# Editing a two-helix minibinder against a DUF1971 domain-containing protein

Close to the C-terminal end of the target, a phenylalanine offers an exposed aromatic face, with a leucine beside it. Around this greasy patch the surface changes character, with several lysines, an arginine and a glutamate within reach of the same binder. A good partner must therefore satisfy both nonpolar and charged neighbors. The target is a bacterial DUF1971 domain-containing protein, and the binder is a 63-residue minibinder whose two helices cover the site.

Target sequence: MNYQNEALPQGAVKAGSTPSMTEETVVPGILKKHLAPKGKFGYLVVEEGALQFVWEDDADNVLDADPEHPILIFPERYHHVSITGKVRFRVEFYDVGGIDIADSLSNEGERPGEDFL

Starting binder sequence: NLRYNLTRRQLARHLRKATRMFARADRLRASGKVSKAKVDRLEQEAVDFHNLLFEIMVEQGFQ

Here is the predicted structure of the unmutated complex.
């Protein structure tokens, strides 16, 4: 077992959460290379079972997660989740102080990927 | 206020599109018949679209 050694930063404030997902209901993009939004930490919490987490820039270091070993997801760092069996999990989102994250989605200007909407 | 105002149905449709974009890039890469640079570009387009949809989902409170 190869667990992450990160904790939520001091002063992090919970901004929201996905509903629980399972191996049958997970949003497919989570299983593909993606990143967390600007200015938000993700906190992947396993409710039941286990899963694997991989940073794309550290792919040889596959991390395990289970109900006692959540994953801290740094903003804007590419990663994916691998599901190998039955699991139920959610992703909580935390704001870090001093950054206005609403501006990343509510501001004027171009957003990568917008052409495909 | 929100820049985007997608319904759950619109978001689901867009997520399926993103999934197909990833699947296409995967198939092209496995085939070896398309340059790495082109496949990487197609994959990056899928990544950008998926990240936007995920940000919209978080902002609008969908699940």
């Amino acid at each position: 077992m190869n667990y992450q050694n990160e904790a939520l930063p001091q002063g992090a404030v919970k901004a929201g959460s996905t509903p629980s997902m399972t191996e049958e209901t997970v949003v497919p993009g989570i299983l593909k290379k993606h990143l967390a939004p600007k200015g938000k930490f993700g906190y992947l919490v396993v409710e039941e079972g286990a899963l694997q987490f991989v940073w794309e820039d550290d792919a040889d270091n596959v991390l395990d997660a289970d109900p006692e070993h959540p994953i801290l997801i740094f903003p804007e760092r590419y990663h994916h989740v691998s599901i190998t069996g039955k699991v139920r999990f959610r992703v909580e989102f935390y704001d870090v102080g001093g950054i206005d994250i609403a501006d990343s989605l509510s501001n004027e200007g171009e957003r990568p990927g917008e052409d495909f909407l | 206020n929100l820049r985007y105002n997608l319904t759950r149905r619109q978001l689901a449709r867009h997520l399926r599109k993103a999934t197909r974009m990833f699947a296409r890039a995967d198939r092209l890469r496995a085939s070896g018949k398309v340059s790495k640079a082109k496949v990487d570009r197609l994959e990056q387009e899928a990544v950008d679209f998926h990240n936007l949809l995920f940000e919209i989902m978080v902002e609008q409170g969908f699940q």

The phenylalanine is the target's F116 and the leucine its L117. In the starting design, binder residues K17, M21, E45 and F49 gather around F116, while D26 pairs with the target's K32 and R3 with its E114. All structures and binding changes described here are a model's predictions, not observations.

## D48S/E59W

In the D48S/E59W variant, the binder's predicted hold on the target is about unchanged, so the starting design remains the current lead. Both positions lie on helix 2. S48 still packs on the target's P112, as D48 does. W59 extends the contact of E59 with L105 to I101 and A102, but F54 of the binder loses F93. A plausible reading is that the larger nonpolar surface of tryptophan is offset by that loss.

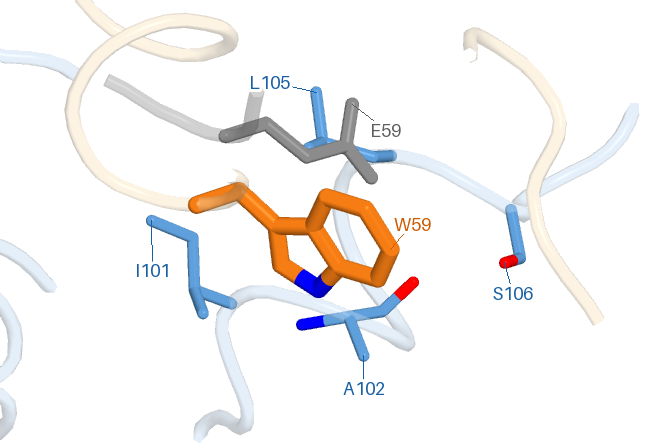
Close-up of E59W, with the old side chain in gray, the new one in orange and target residues I101, A102, L105 and S106 in blue. These views use one predicted model apiece and draw its polar contacts as dashes; the description keeps to bonds found in a majority of the models.

## L52V/L53F

With L52V/L53F, the predicted hold of the binder on the target loosens, and the edits are dropped. L52, on helix 2, packs on the target's R111, E114 and L117; its neighbor L53 only grazes L117. The model settles on no reliable placement for the variant, so its new contacts cannot be read. Valine is smaller than leucine, which may leave L117 less well covered, though L53F could equally be responsible.

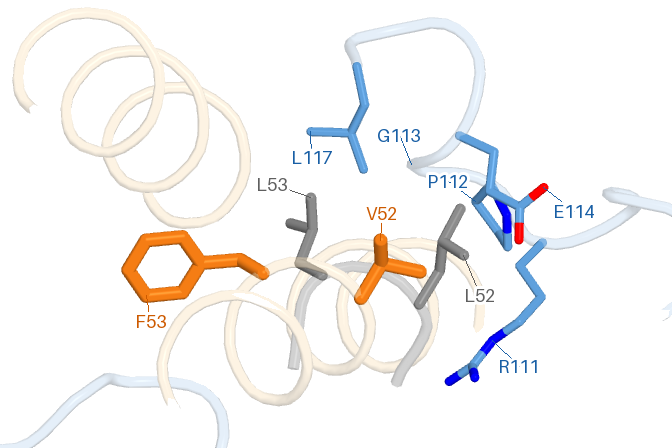
Close-up of L52V and L53F, with target residues R111, P112, G113, E114 and L117.

## E43K/E55D

Swapping in E43K/E55D is predicted to leave the binder a weaker binder of the target, and the current lead stays. On helix 2, E43 lies at the edge of contact with the target's K33, and E55 packs on P37 and L105. The variant has no dependable modelled pose. E43K puts a positive charge near a lysine, a likely source of repulsion, but the pair alone does not show which edit matters.

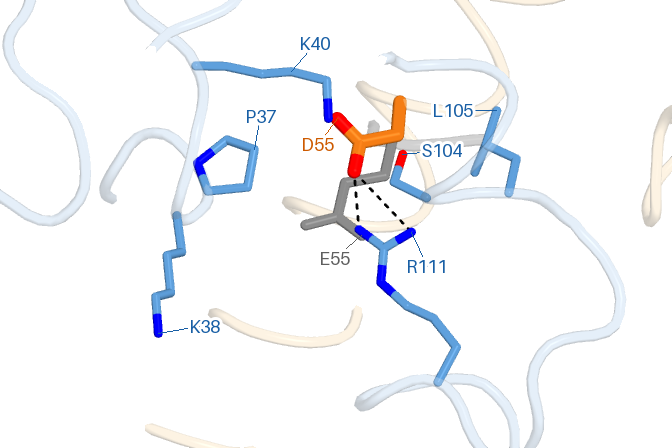
Close-up of E55D, with target residues P37, K38, K40, S104, L105 and R111.

## E45L/F49M

The E45L/F49M variant's affinity for the target is estimated to be lower than that of the current lead, which is retained. Both helix 2 residues meet the target's F116, and F49 also packs on G113 and L117. No trustworthy pose emerges for the candidate. Methionine is nonpolar but lacks the aromatic ring of F49, which may weaken the match to F116; the contribution of E45L is not separated.

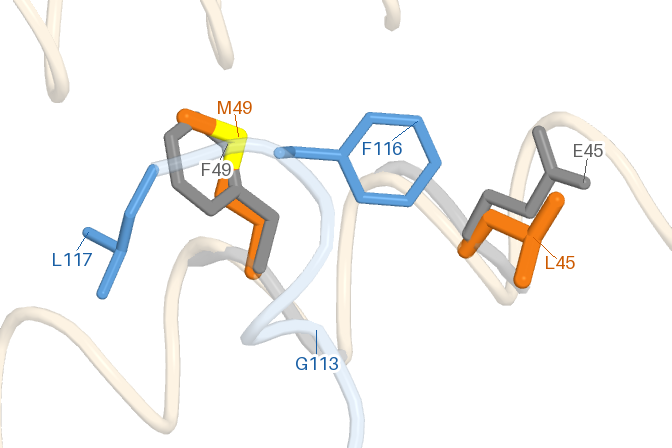
Close-up of F49M and E45L, the variant laid onto the earlier design's pose, with target residues G113, F116 and L117.

## N1L/F49E

Per the model, N1L/F49E probably impairs recognition of the target, and neither edit is kept. N1, in the binder's opening loop, makes only marginal contact with the target's S106, whereas F49 sits against G113, F116 and L117. Again the variant's pose is uncertain. The likelier burden is F49E, since it sets a charged side chain against a nonpolar patch.

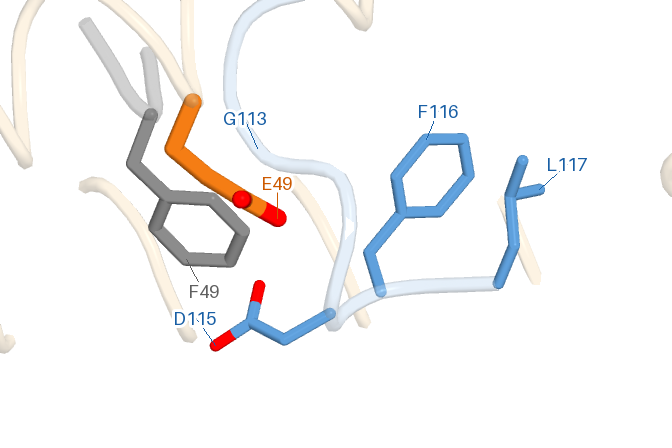
Close-up of F49E, with target residues G113, D115, F116 and L117.

## E45Q/E59D

The predicted binding of the E45Q/E59D variant to the target roughly parallels that of the current lead, which is left as it was. Q45 keeps the packing of E45 on the target's F116, and D59 keeps that of E59 on L105. Elsewhere, binder Q44 loses its H-bond to Y78. Both replacements are close in size to the originals, which may be why so little changes.

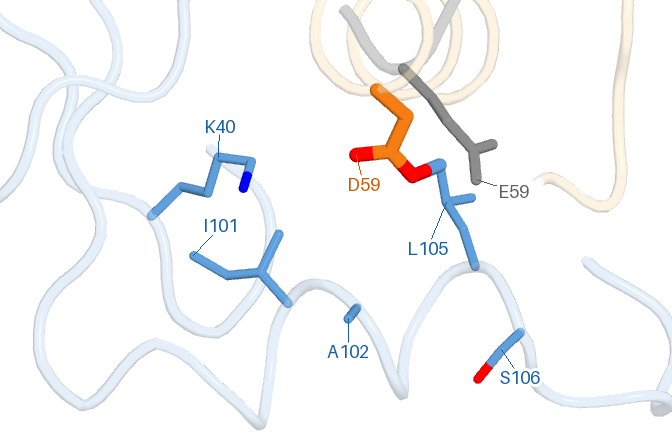
Close-up of E59D, with target residues K40, I101, A102, L105 and S106.

## E55D

In the E55D variant, the binder's hold on the target is predicted to be stronger, and this candidate becomes the current lead. E55 packs on the target's P37 and L105; D55 instead makes an H-bond to the backbone of K38 and a salt bridge with R111. Q44 also gains an H-bond to K33, and V58 packs on P37. The new pairing of opposite charges probably helps. Since E55D alone is favorable here, the earlier loss with E43K/E55D points toward E43K.

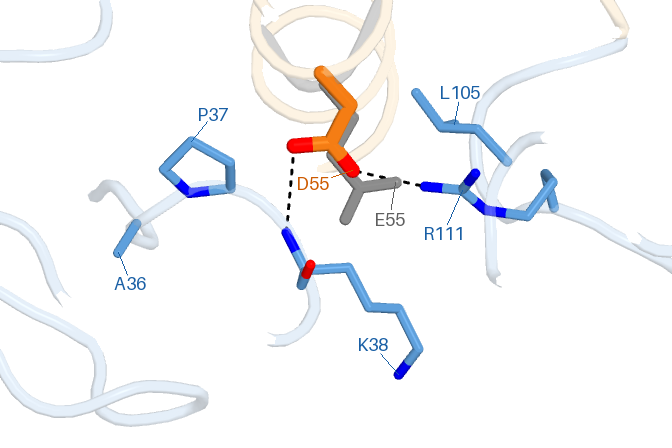
Close-up of E55D, with target residues A36, P37, K38, L105 and R111.

## R3D/E45K

With R3D/E45K, the predicted hold of the binder on the target loosens greatly, and the current lead is unchanged. R3, in the N-terminal loop, makes a salt bridge with the target's E114 and an H-bond to the backbone of G109; E45 packs on F116. The candidate lacks a reliable pose. R3D would replace attraction to E114 with repulsion between like charges, a probable but unisolated cause.

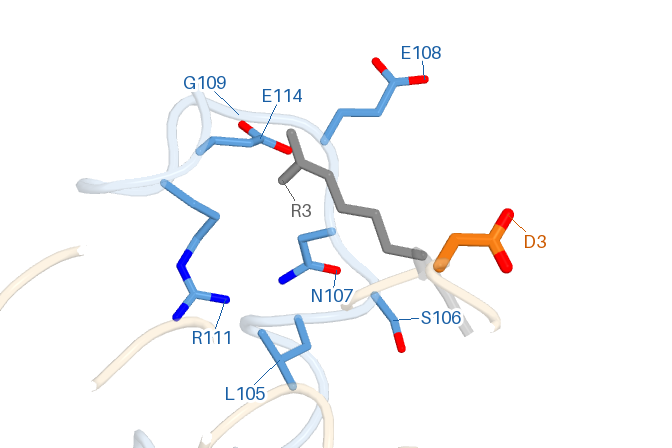
Close-up of R3D, the variant laid onto the earlier design's pose, with target residues L105, S106, N107, E108, G109, R111 and E114.

## F22Y/V47I

Swapping in F22Y/V47I is predicted to leave the binder a stronger binder of the target, and both edits are carried forward. On helix 1, Y22 keeps the packing of F22 on the target's G29 and K32 and adds an H-bond to the backbone of K33. On helix 2, I47 packs on K33 as V47 does. The hydroxyl of tyrosine, which phenylalanine lacks, offers a reasonable explanation, although the two edits are not tested apart.

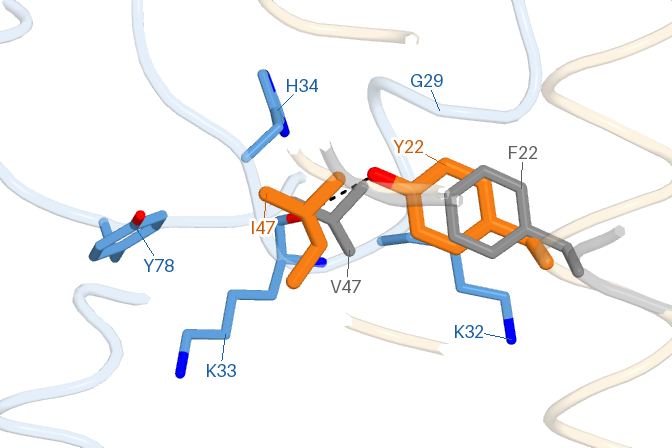
Close-up of F22Y and V47I, with target residues G29, K32, K33, H34 and Y78.

## Y22F/V58Y

The Y22F/V58Y variant's affinity for the target is estimated to be far lower than that of the current lead, so both edits are rejected. F22 gains packing on the target's P28 but gives up the H-bond to the backbone of K33. Y58, on helix 2, keeps P37 and F93 and adds K40. Meanwhile N51 loses its contacts with L35, and I47 its packing on K33. The lost H-bonds may outweigh the added packing.

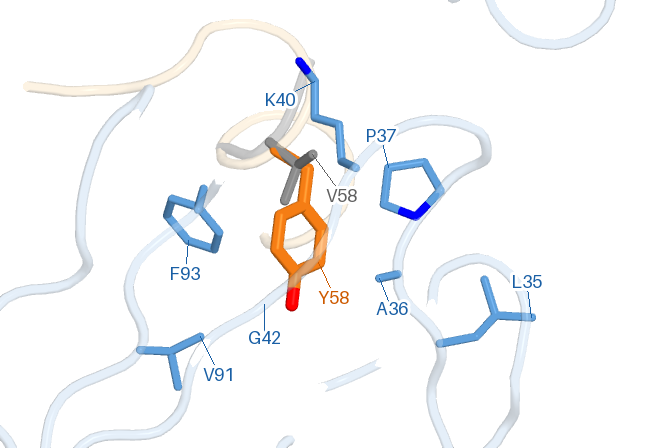
Close-up of V58Y, the old binder laid onto the new pose, with target residues L35, A36, P37, K40, G42, V91 and F93.

## D48L/D55N

Per the model, D48L/D55N probably impairs recognition of the target severely, and the current lead stands. L48 still packs on the target's P112. N55, however, only brushes P37 and R111, without the H-bond to K38 or the salt bridge that D55 makes. Asparagine is uncharged and cannot form that salt bridge, a likely part of the loss, though D48L may also contribute.

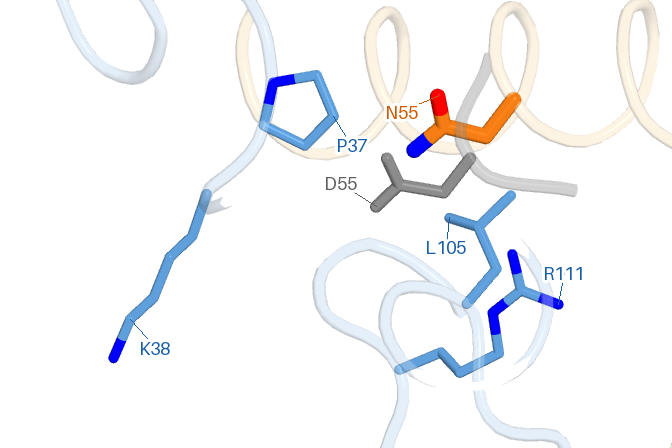
Close-up of D55N, with target residues P37, K38, L105 and R111.

## R29K/E45Q

The predicted binding of the R29K/E45Q variant to the target outperforms that of the current lead, and the candidate takes its place. Position 29, on helix 1, has no lasting contact with the target before or after the edit. Q45 packs on F116 just as E45 does. The contacts therefore do not explain the gain, and it cannot be assigned to either edit.

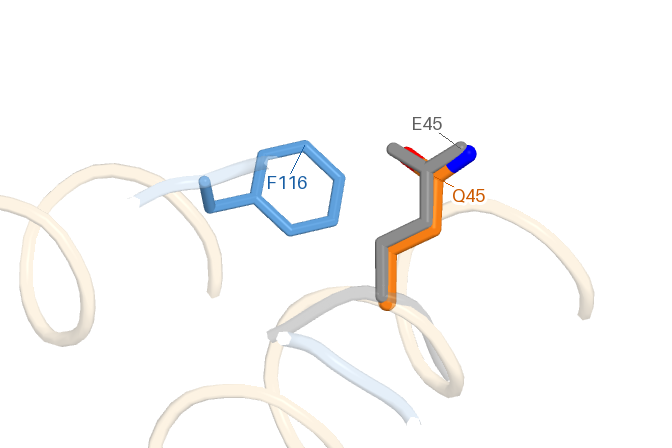
Close-up of E45Q, with target residue F116.

## R3K/V58F

In the R3K/V58F variant, the binder's hold on the target is predicted to be much weaker, and the edits are not adopted. K3 keeps the salt bridge with the target's E114 but loses the H-bonds of R3 to the backbones of S106 and G109. F58 stays on F93 but leaves P37, and Y22 loses its H-bond to K33. V58Y also came with a large loss, so an aromatic ring may be too bulky here, though each came with a partner edit.

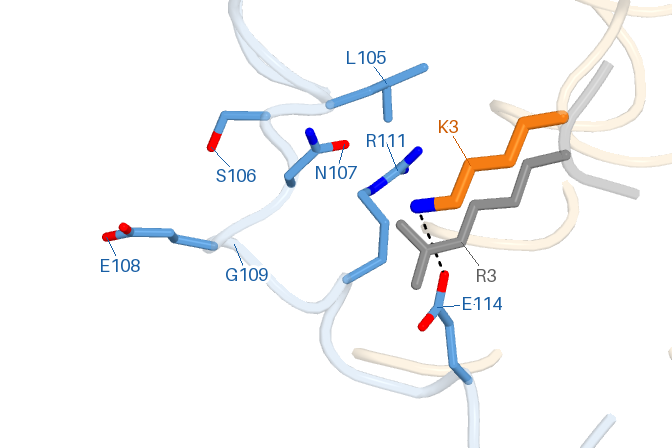
Close-up of R3K, with target residues L105, S106, N107, E108, G109, R111 and E114.

## E59G/Q63N

With E59G/Q63N, the predicted hold of the binder on the target loosens greatly, leaving the current lead in place. G59 only grazes the target's L105, where E59 packs. In the C-terminal loop, N63 touches G16 and S17 lightly and no longer reaches T18 or P19. I56 also loses L117. Glycine has no side chain to pack and tends to make helices more flexible, which may account for part of the drop.

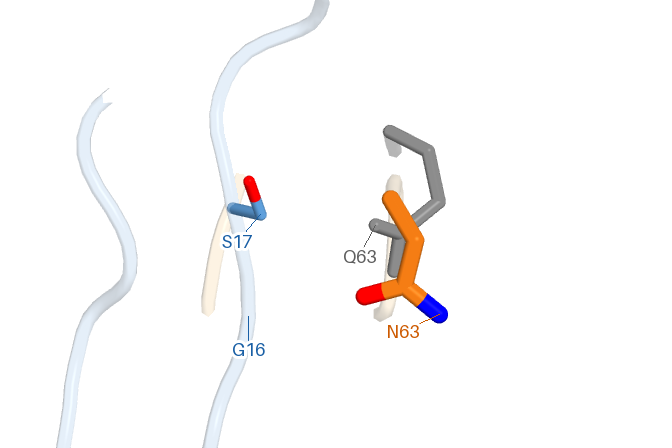
Close-up of Q63N, with target residues G16 and S17.

## R3Y/G61F

Swapping in R3Y/G61F is predicted to leave the binder a stronger binder of the target, and it becomes the current lead. Y3 gives up all the steady contacts of R3, including the salt bridge with E114, and F61, near the end of helix 2, acquires none. Next to it, F62 gains packing on the target's S17 and a backbone-to-backbone H-bond with it. Removing the like charge of R3 near R111 may help, but the contacts explain the gain only in part.

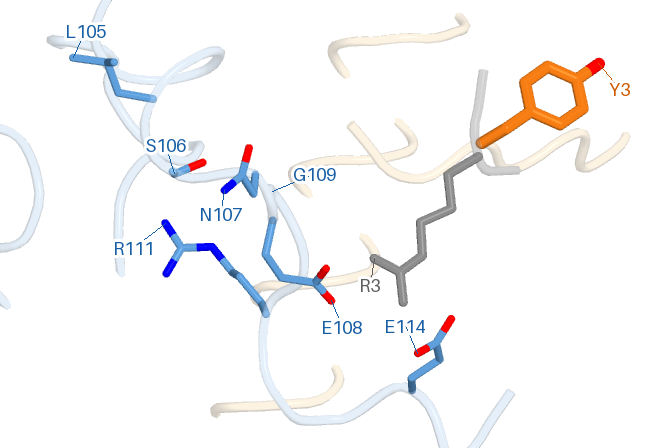
Close-up of R3Y, with target residues L105, S106, N107, E108, G109, R111 and E114.

## L52A/F62I

The L52A/F62I variant's affinity for the target is estimated to be far lower than that of the current lead, and neither edit is retained. A52 still packs on the target's G113 and E114 but loses L117. I62 keeps S17 and T18 and gains G16 and F93, yet loses P19 and the backbone H-bond with S17. Alanine's smaller nonpolar surface is one likely weakness; the share due to F62I is unknown.

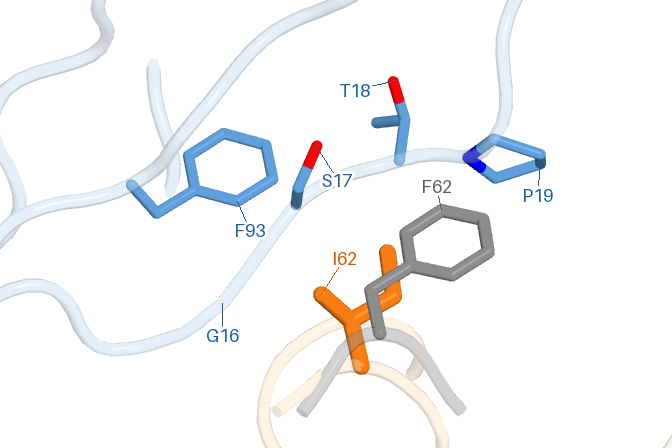
Close-up of F62I, with target residues G16, S17, T18, P19 and F93.

## D48Y

Per the model, D48Y probably impairs recognition of the target severely, and the current lead is kept. D48 packs on the target's P112 from helix 2. The variant has no dependable pose, so the contacts cannot show what fails. Tyrosine is much larger than aspartate, and crowding is a possible reason. Here, at least, the predicted loss belongs to a single edit.

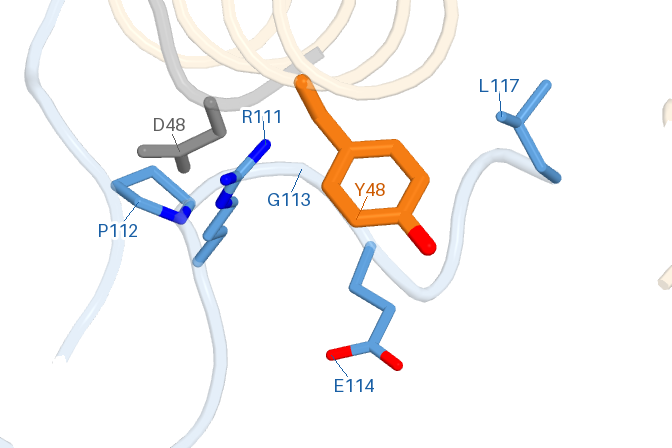
Close-up of D48Y, with target residues R111, P112, G113, E114 and L117.

## The final design and what this target wants

The best design overall is the R3Y/G61F candidate, which also carries E55D, F22Y/V47I and R29K/E45Q. It is predicted to bind far more strongly than the starting design.

Final binder sequence: NLYYNLTRRQLARHLRKATRMYARADRLKASGKVSKAKVDRLEQQAIDFHNLLFDIMVEQFFQ

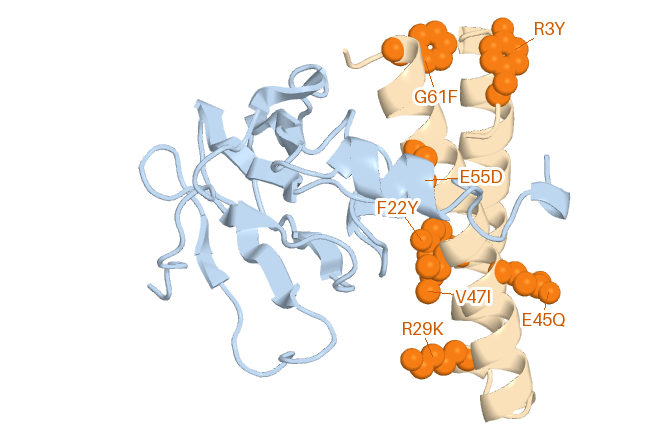
The whole final complex, with the target in pale blue, the binder in pale orange and the side chains that differ from the start as orange spheres.

The predictions favor a binder whose helix 2 presents a nonpolar face to the target's F116 and L117. F49 and L52 carry much of it: an aromatic side chain at 49 and a leucine at 52 look best, since every replacement tried there came with a loss, always alongside a second edit. At 45, glutamine keeps the packing on F116 and is at least tolerated, while leucine and lysine appear only in weaker pairs.

The charged rim calls for precise choices. Aspartate at 55 has the clearest support: it improves the prediction on its own, reaching R111 and the backbone of K38. Tyrosine at 22 adds a polar contact at K33 while keeping its packing, although it was gained together with V47I. Near K33, a lysine at 43 is best avoided.

Size matters too. At 48, serine is tolerated but tyrosine is strongly disfavored, and leucine fell within a losing pair. At 58, valine is preferable to the aromatic residues tried. Position 59 accepts tryptophan or aspartate with little change, whereas glycine there accompanied a large loss.

Position 3 is a caution against counting contacts. Aspartate and lysine came with large losses, yet tyrosine, which touches nothing steadily, arrived with a gain shared with G61F. Nearby, F62 is worth keeping for its contacts with S17, T18 and P19.